Fitting a minibinder to a bacterial nucleotidyl transferase domain

A phenylalanine ring, carried on a helix and ringed by binder side chains, is the landmark of this site. Arginines lie nearby, and a strand bearing more aromatic residues runs alongside. The target is a bacterial polymerase nucleotidyl transferase domain-containing protein, and the binder is a helical miniprotein of 65 residues. All the structures and binding outcomes described here come from computation, and none has been measured.

Target sequence: MIPRSNADGYLPKGIHKAALNEIKERFGSNSLDRKELFEGLQSLARLLRKHKKSIKIFLLNGSFVASGESPKDFDCILIVQMDFDFGSPEAEKLRAAKELFGAHLFIFTEKDVSRYHRLVDFFGHDRDQKPKGLVEVVL

Starting binder sequence: MSRKEVAKEILVEQFKFQFPKLFEEALKEVGKTPEEITDEELLEFAKKVIGELSGDLKDLLKIIQ

A model of the two together, with the target as the first chain:
């Protein structure tokens, strides 16, 4: 279950695991723009589910997972295993994620636990260094 | 690691992913293999071609400066 947003409109600091239906209800239903972004997220999640074994974590951040925002896209972070095939047709779709899904996608290989923590910490703060929560999409 | 150092790590990884042809150009200019080229060498090349980068990468360069 996704917790209530804080006074800044952010989820509490940390990673909040959620199914697509929970994300739809919380962030994908309150405006036409958000409904369209959720459709793109759902399409991207379908692609990623086909490669679930090669995916460590799929995270949402940014204005889509903040209340009171009018997002134009959804920001996401994908961490894959070292054996992920960056030459595949699927990887080409990920390079085109903005055009295909409306996603601003950052992708990383998992090198070690230390890198994972640095990335989560970096994306878990806004430009003014205020902490914010991230959403892990259940694939 | 500082926020600037993490931004450098993110930029280097996204540069390789988003702009593989520019990455190949950087390798040729520096005269190194993908295994030999340093993050700082890639960062310097990225600054030279900043006009070709996505807005996301330009924003990361601002944090680094």
């Amino acid at each position: 279950m996704i917790p209530r947003s804080n006074a800044d409109g952010y989820l509490p600091k940390g990673i909040h695991k959620a199914a697509l239906n929970e994300i739809k209800e919380r962030f994908g239903s309150n405006s036409l723009d958000r409904k369209e972004l959720f459709e793109g997220l759902q399409s991207l999640a379908r692609l990623l589910r086909k490669h679930k074994k090669s995916i460590k974590i799929f995270l949402l951040n940014g204005s889509f997972v903040a209340s009171g925002e009018s997002p134009k896209d959804f920001d996401c972070i994908l961490i894959v295993q070292m054996d992920f095939d960056f030459g595949s047709p699927e990887a080409e779709k990920l390079r085109a994620a903005k055009e295909l899904f409306g996603a601003h996608l950052f992708i990383f290989t998992e090198k070690d636990v230390s890198r994972y923590h640095r990335l989560v910490d970096f994306f878990g703060h806004d430009r003014d260094q205020k902490p914010k929560g991230l959403v892990e999409v259940v694939l | 690691m500082s926020r600037k150092e993490v931004a450098k790590e993110i930029l280097v990884e996204q540069f390789k992913f988003q702009f593989p042809k520019l990455f190949e150009e950087a390798l040729k200019e520096v005269g190194k293999t993908p295994e030999e080229i340093t993050d700082e060498e890639l960062l310097e090349f990225a600054k030279k071609v900043i006009g070709e980068l996505s807005g996301d990468l330009k924003d990361l360069l601002k944090i680094i400066q």

The landmark is the target's Phe122. Around it gather Arg3, Val6, Ala7 and Ile10 from the binder's first helix and Leu60 from its fourth. Glu9 and Glu13 pair with the target's Arg115 and Arg118, while Gln14 meets the strand at Phe106, Ile107 and Phe108. Farther along, Phe17 rests among Phe86, Leu94, Arg95 and Ile107. Throughout, residues numbered 65 or lower belong to the binder, and those with higher numbers to the target. Each trial is made on the best design so far and compared with it.

Trial 1. A7F+E13G is predicted to weaken binding. Phe7 lies against Phe122, as alanine did, but gains no new partner, and Leu60 loses that ring. Gly13 gives up the glutamate's contact with Phe108 and its salt bridge to Arg115, and only grazes Ile107. Crowding at position 7 and a flexible glycine within the helix are both plausible costs, and the pair cannot separate them. Neither mutation is kept.

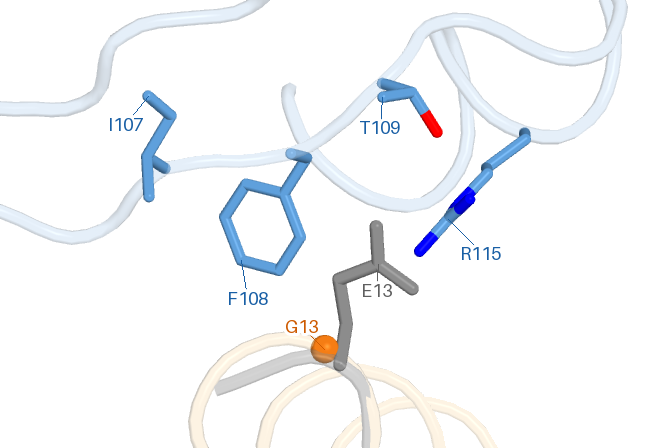
E13G beside the target's Ile107, Phe108, Thr109 and Arg115, with the old side chain in gray, the new residue in orange and target residues in blue. In every panel, a dashed line is a polar contact in that particular model; only those that persist from model to model count as bonds in the text.

Trial 2. With A7G+L60Q, predicted binding is about the same. Gly7 all but loses touch with Phe122, whereas Gln60 keeps the leucine's contact with the ring and also reaches Arg127. Asp56 slips off Phe106. Each mutation may be harmless, or a small gain may offset a small loss. The starting design stays in place.

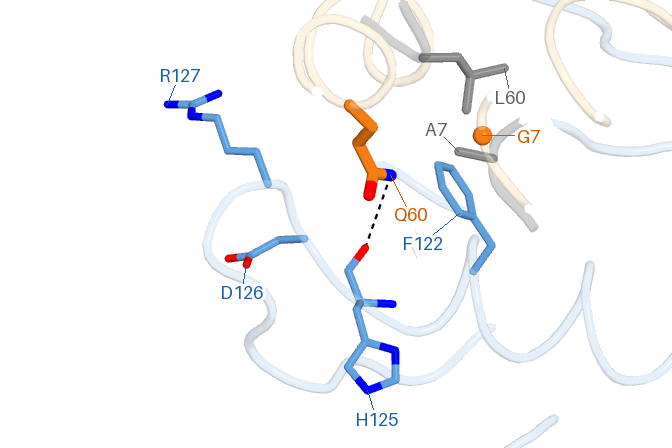
L60Q and A7G near the target's Phe122, His125, Asp126 and Arg127, with the old binder laid onto the new pose.

Trial 3. Q14N is predicted to bind better. Asparagine keeps the glutamine's hydrogen bond to the backbone of Ile107 and its contact with Phe106, and now lies against Ile107 in place of Phe108. Elsewhere, Glu13 gains a hydrogen bond to the backbone of Thr109, and Leu60 reaches Phe106. The same amide on a chain one carbon shorter probably lets the helix sit more snugly against the strand. This becomes the best design so far.

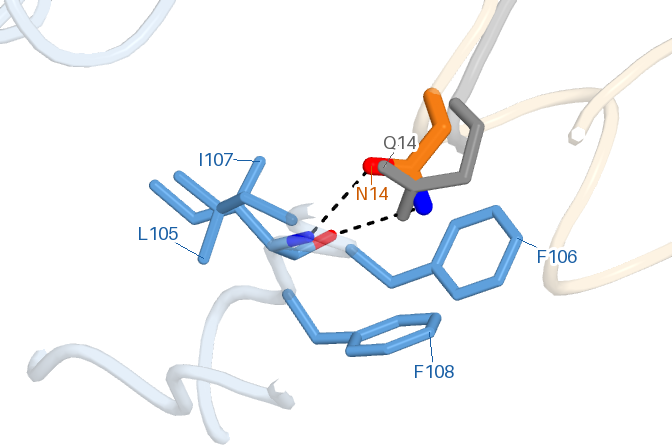
Q14N beside the target's strand residues Leu105, Phe106, Ile107 and Phe108.

Trial 4. E9H+L60I is predicted to bind far worse. His9 makes a hydrogen bond to Glu110 but gives up the glutamate's salt bridges to Arg115 and Arg118, and Glu13 loses its bonds to Arg115 and Thr109. Ile60 touches Phe106 and Phe122, just as leucine did. The loss of charge pairing is the more visible explanation, although the differently branched isoleucine may also contribute. Both mutations are dropped.

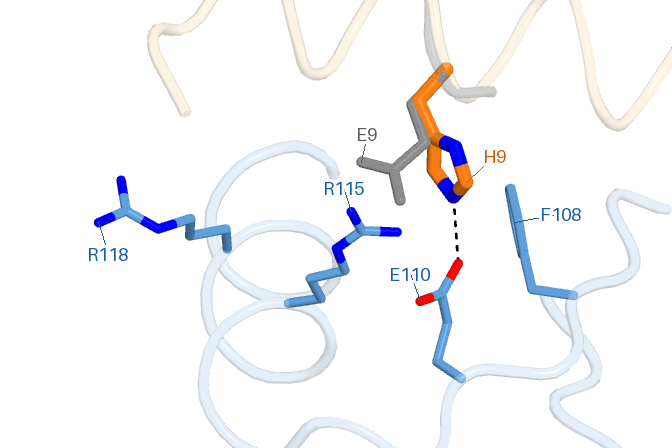
E9H with the target's Phe108, Glu110, Arg115 and Arg118.

Trial 5. For N14H, the prediction is weaker binding. Histidine still touches Phe106, but loses both the contact with Ile107 and the hydrogen bond to its backbone. Glu13 lets go of Thr109, and a new bond from Gln18 to the backbone of Arg95 does not make up the difference. The rigid ring seems unable to place a hydrogen-bonding group where the amide does, and Asn14 stays.

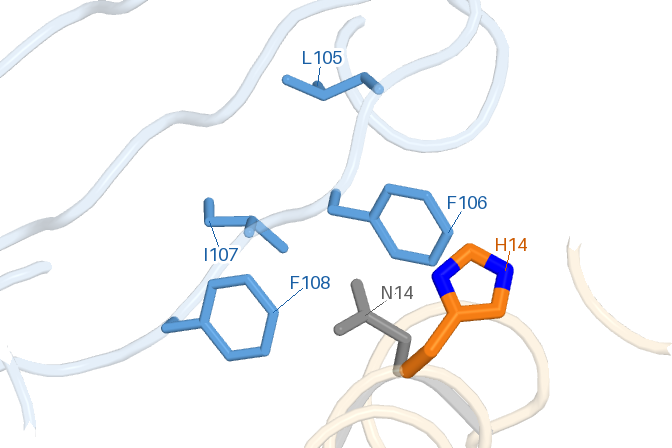
N14H next to the target's Leu105, Phe106, Ile107 and Phe108.

Trial 6. R3Y+N14Q is predicted to bind worse. Tyr3 keeps the arginine's contact with Phe122 but loses Gln129 in the loop beyond. Gln14 retains the bond to the Ile107 backbone and shifts its packing back to Phe108, while Leu60 leaves Phe106. Since this undoes the gain of trial 3, the glutamine could be explanation enough, and the tyrosine's share is unknown. Neither is carried forward.

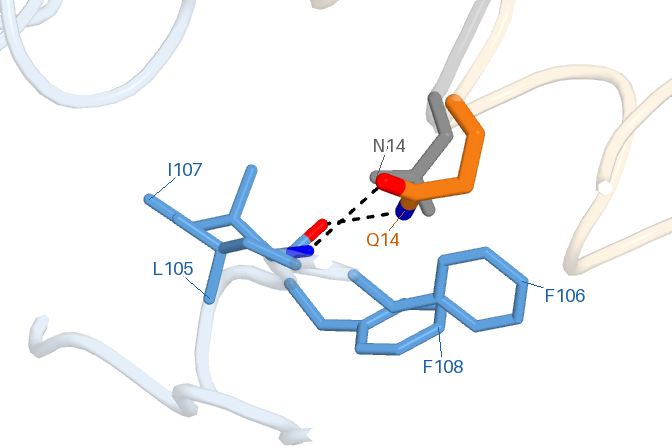
N14Q along the target's strand from Leu105 to Phe108.

Trial 7. V6I is predicted to weaken binding. Valine touches both Arg118 and Phe122, whereas isoleucine touches only Phe122. Although the new side chain is larger and more hydrophobic, it has lost a partner, which suggests that shape matters more than size between these two residues. Val6 is retained.

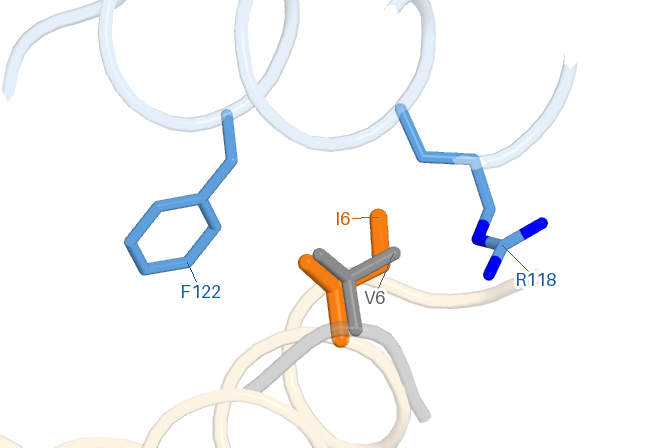
V6I with the target's Arg118 and Phe122.

Trial 8. E9D leaves predicted binding essentially unchanged. The shorter aspartate keeps a salt bridge to Arg115, but no longer lies along that side chain or reaches Arg118. Set beside trial 4, this suggests that a negative charge near the arginines matters more than its exact pairing. With no gain, Glu9 remains.

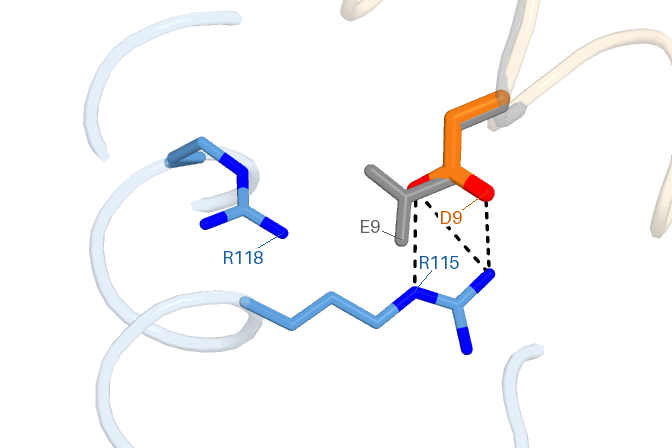
E9D with the target's Arg115 and Arg118.

Trial 9. The A7L variant is predicted to bind worse. Despite its size, leucine only brushes Phe122, where alanine sat directly against it. Leu60 also loses the ring, as it did when position 7 was phenylalanine, and Glu13 loses its bond to Thr109. A bulky residue here probably disturbs the way the binder's helices close around Phe122, so alanine is kept.

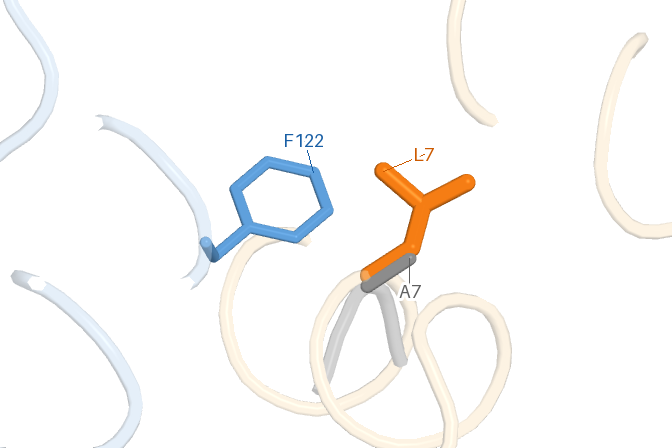
A7L beside the target's Phe122.

Trial 10. M1K makes little difference to predicted binding. Lysine touches Arg118 as methionine did, while bringing a positive charge close to the arginine's own. At the end of the chain, it may be mobile and solvated enough for the repulsion to cost little. The mutation is not adopted.

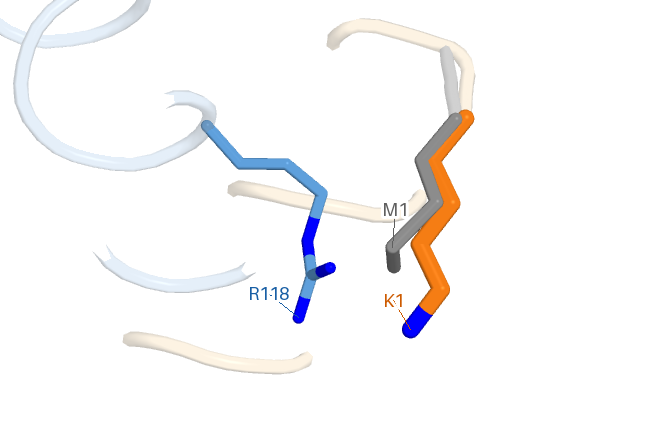
M1K beside the target's Arg118.

Trial 11. V6T+N14Q is predicted to weaken binding sharply. Thr6 stays against Phe122 but, like isoleucine, loses Arg118. Gln14 again trades side-chain contact with Ile107 for Phe108 while keeping the backbone bond, and Ile63 gains a contact with Phe122. Glutamine is already the less favored amide, and replacing a valine methyl with a hydroxyl beside an aromatic ring may add to the cost. Both are discarded.

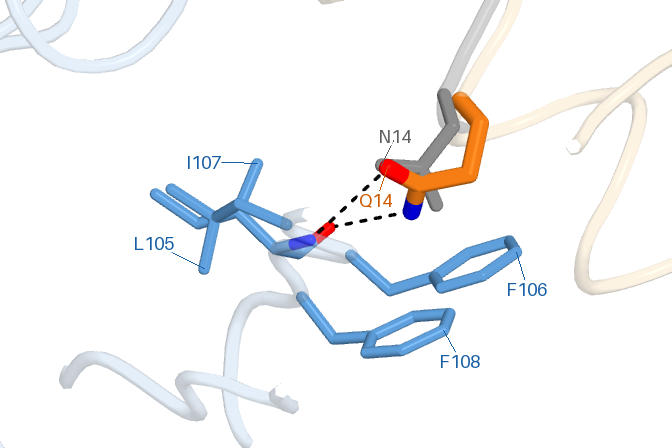
N14Q with the target's Leu105, Phe106, Ile107 and Phe108.

Trial 12. N14D is predicted to bind worse. Aspartate has nearly the shape of asparagine, yet it keeps only Phe106 and loses Ile107, hydrogen bond included. Glu13 also parts from Thr109, Asp56 from Phe106 and Leu60 from Phe122. A carboxylate cannot donate a hydrogen bond and is costly to bury, so the amide's donor group is probably what suits this stretch of backbone. Asn14 stays.

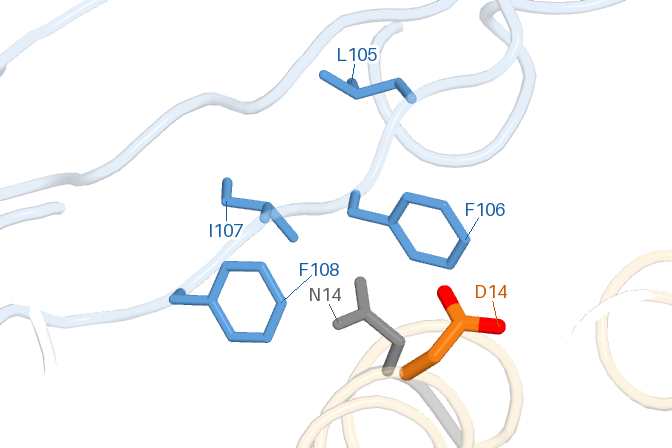
N14D facing the target's strand at Leu105, Phe106, Ile107 and Phe108.

Trial 13. Weaker binding is predicted for D56L. In the binder's fourth helix, Asp56 touches His104 and Phe106 and makes a hydrogen bond to His104, but sits near the like charge of Asp75. Leucine keeps both ring contacts and removes the repulsion along with the hydrogen bond. Relieving the charge is evidently not enough, and the contacts do not show whether the lost bond or the added bulk is responsible. The mutation is dropped.

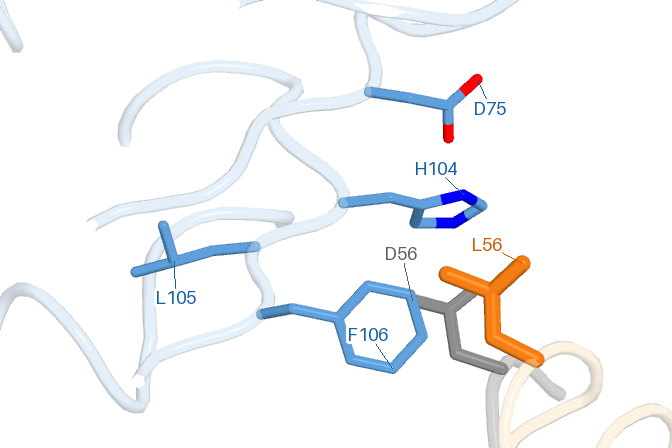
D56L among the target's Asp75, His104, Leu105 and Phe106.

Trial 14. L57N is predicted to bind about as well as the best design so far. Leucine only skims Phe106, and asparagine only skims Phe122. Arg3 gains a hydrogen bond to the backbone of His125 and the backbone of Leu53 gains one to His104, while Glu13 loses Thr109 and Asp56 loses Phe106. Position 57 appears peripheral, with these shifts roughly cancelling, and leucine is left in place.

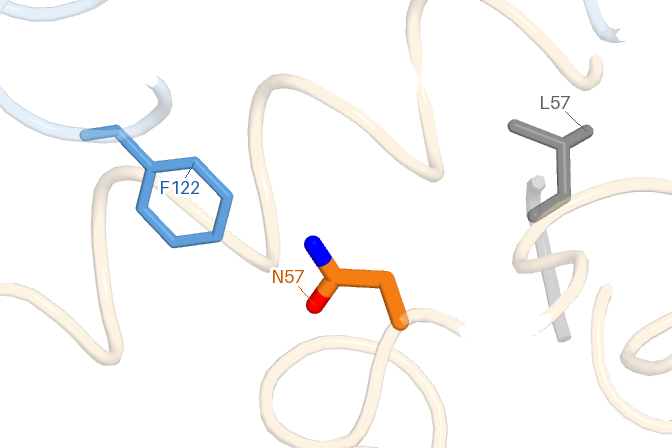
L57N near the target's Phe122, with the old binder superimposed on the new pose.

Trial 15. E13P+D56P is predicted to strengthen binding. Pro13 keeps the contact with Phe108 but gives up the bonds to Thr109 and Arg115, and Glu9 loses its bridge to Arg115 too. Pro56 stays against His104 and Phe106, with neither the hydrogen bond nor the repulsion from Asp75, and Ile63 reaches Phe122. Proline often disrupts helices, but here its compact ring may fit well against aromatic side chains or fix a useful backbone shape. The lost polar bonds are evidently dispensable in this setting, though neither proline can be credited alone. Both enter the best design so far.

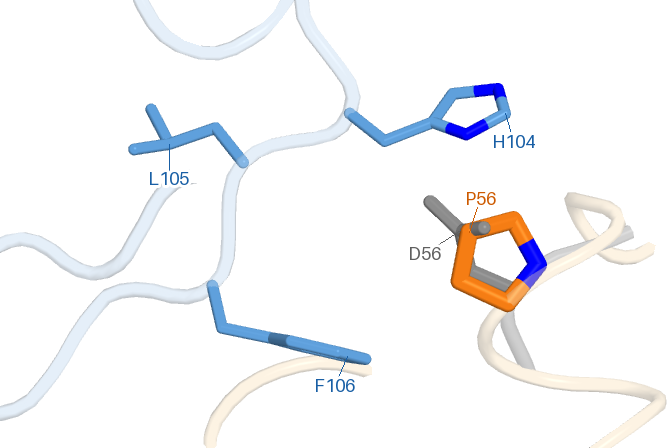
D56P beside the target's His104, Leu105 and Phe106.

Trial 16. R3Y+Q18K is predicted to bind much worse. Tyr3 again keeps Phe122 and loses Gln129, and now Ala7 and Ile63 both come away from Phe122. Lys18 preserves the glutamine's hydrogen bond to the backbone of Leu105. The tyrosine may unsettle packing around Phe122, or the lysine's charge may be unwelcome beside the strand, but neither has been tried alone. Arg3 and Gln18 are retained.

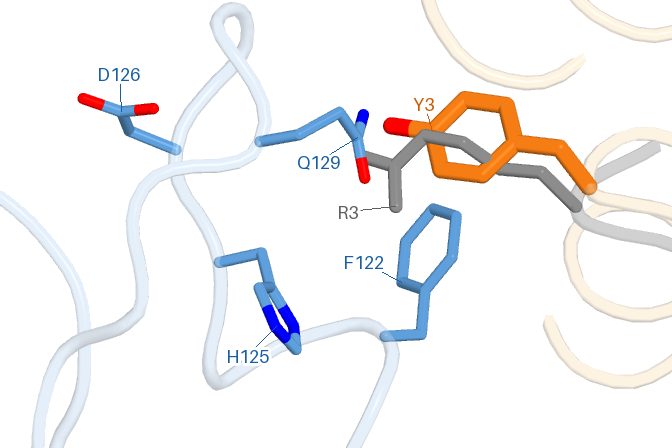
R3Y with the target's Phe122, His125, Asp126 and Gln129.

Trial 17. I10A+F17Y brings a large predicted weakening of binding. Ile10 spans Phe106, Phe108, Leu119, Phe122 and Phe123, and of these alanine reaches only Phe108. Tyr17 keeps Phe86 and the bond from its own backbone to Arg95, but leaves its packing against Leu94, Arg95 and Ile107 for Thr109 and a hydrogen bond to Asp112. One mutation seems to hollow out the center of the interface and the other to draw a ring from its pocket. Their shares cannot be separated, and neither is kept.

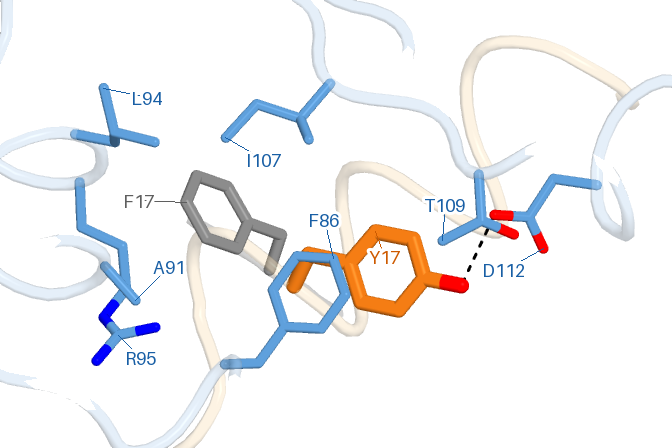
F17Y among the target's Phe86, Leu94, Arg95, Ile107, Thr109 and Asp112.

Trial 18. With P56F, the design is predicted to bind far worse. Phenylalanine touches Phe106 but loses the proline's contact with His104, while Ala7 leaves Phe122 and Leu60 leaves Phe106. Together with the leucine result, this suggests that position 56 suits a compact residue, and that a large one holds neighboring parts of the binder off the target. Pro56 stays.

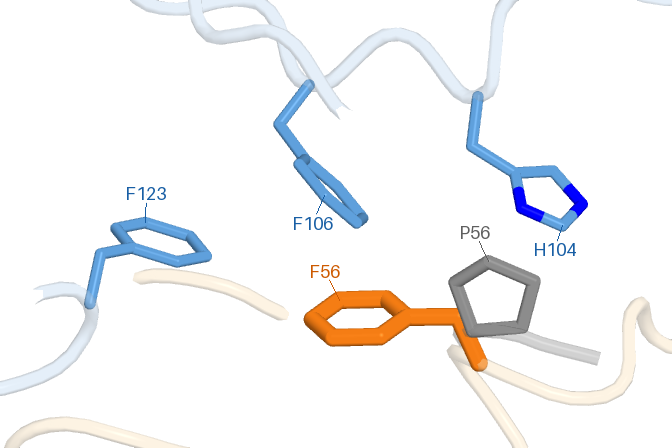
P56F with the target's His104, Phe106 and Phe123.

The best design overall is that of trial 15, which carries E13P+Q14N+D56P. It is predicted to bind far better than the starting design, and its interface is modelled with confidence.

Final binder sequence: MSRKEVAKEILVPNFKFQFPKLFEEALKEVGKTPEEITDEELLEFAKKVIGELSGPLKDLLKIIQ

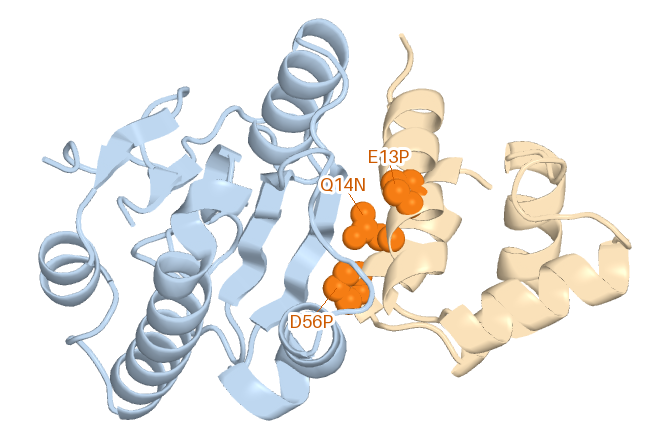
The whole final complex, with the target in pale blue, the binder in pale orange and the side chains that differ from the start as orange spheres.

The predictions favor a binder that covers the target's aromatic patch with closely fitted side chains. Ile10 fills the center, between the strand and the helix bearing Phe122, and Phe17 occupies the pocket by Phe86 and Leu94, although these two were only changed together. Around Phe122, the favored arrangement is valine at 6 and a small residue at 7, with Arg3, Leu60 and Ile63 completing the rim. Along the strand, position 14 does best as asparagine, bonded to the backbone of Ile107, and Gln18 bonds to the backbone of Leu105. Prolines at 13 and 56 are favored as a pair, against Phe108 and against His104 and Phe106. An acidic residue at 9 appears to suit the arginines, while positions 1 and 57 tolerate the changes tried.

The predictions disfavor added bulk at 6, 7 and 56, and glutamine, histidine or aspartate at 14. Combinations that shrink Ile10, remove the charge at 9, add a hydroxyl at 6 or 17, or put tyrosine at 3 also fare poorly. On this surface, a compact side chain that lets its neighbors reach the target is generally predicted to do more than a larger one.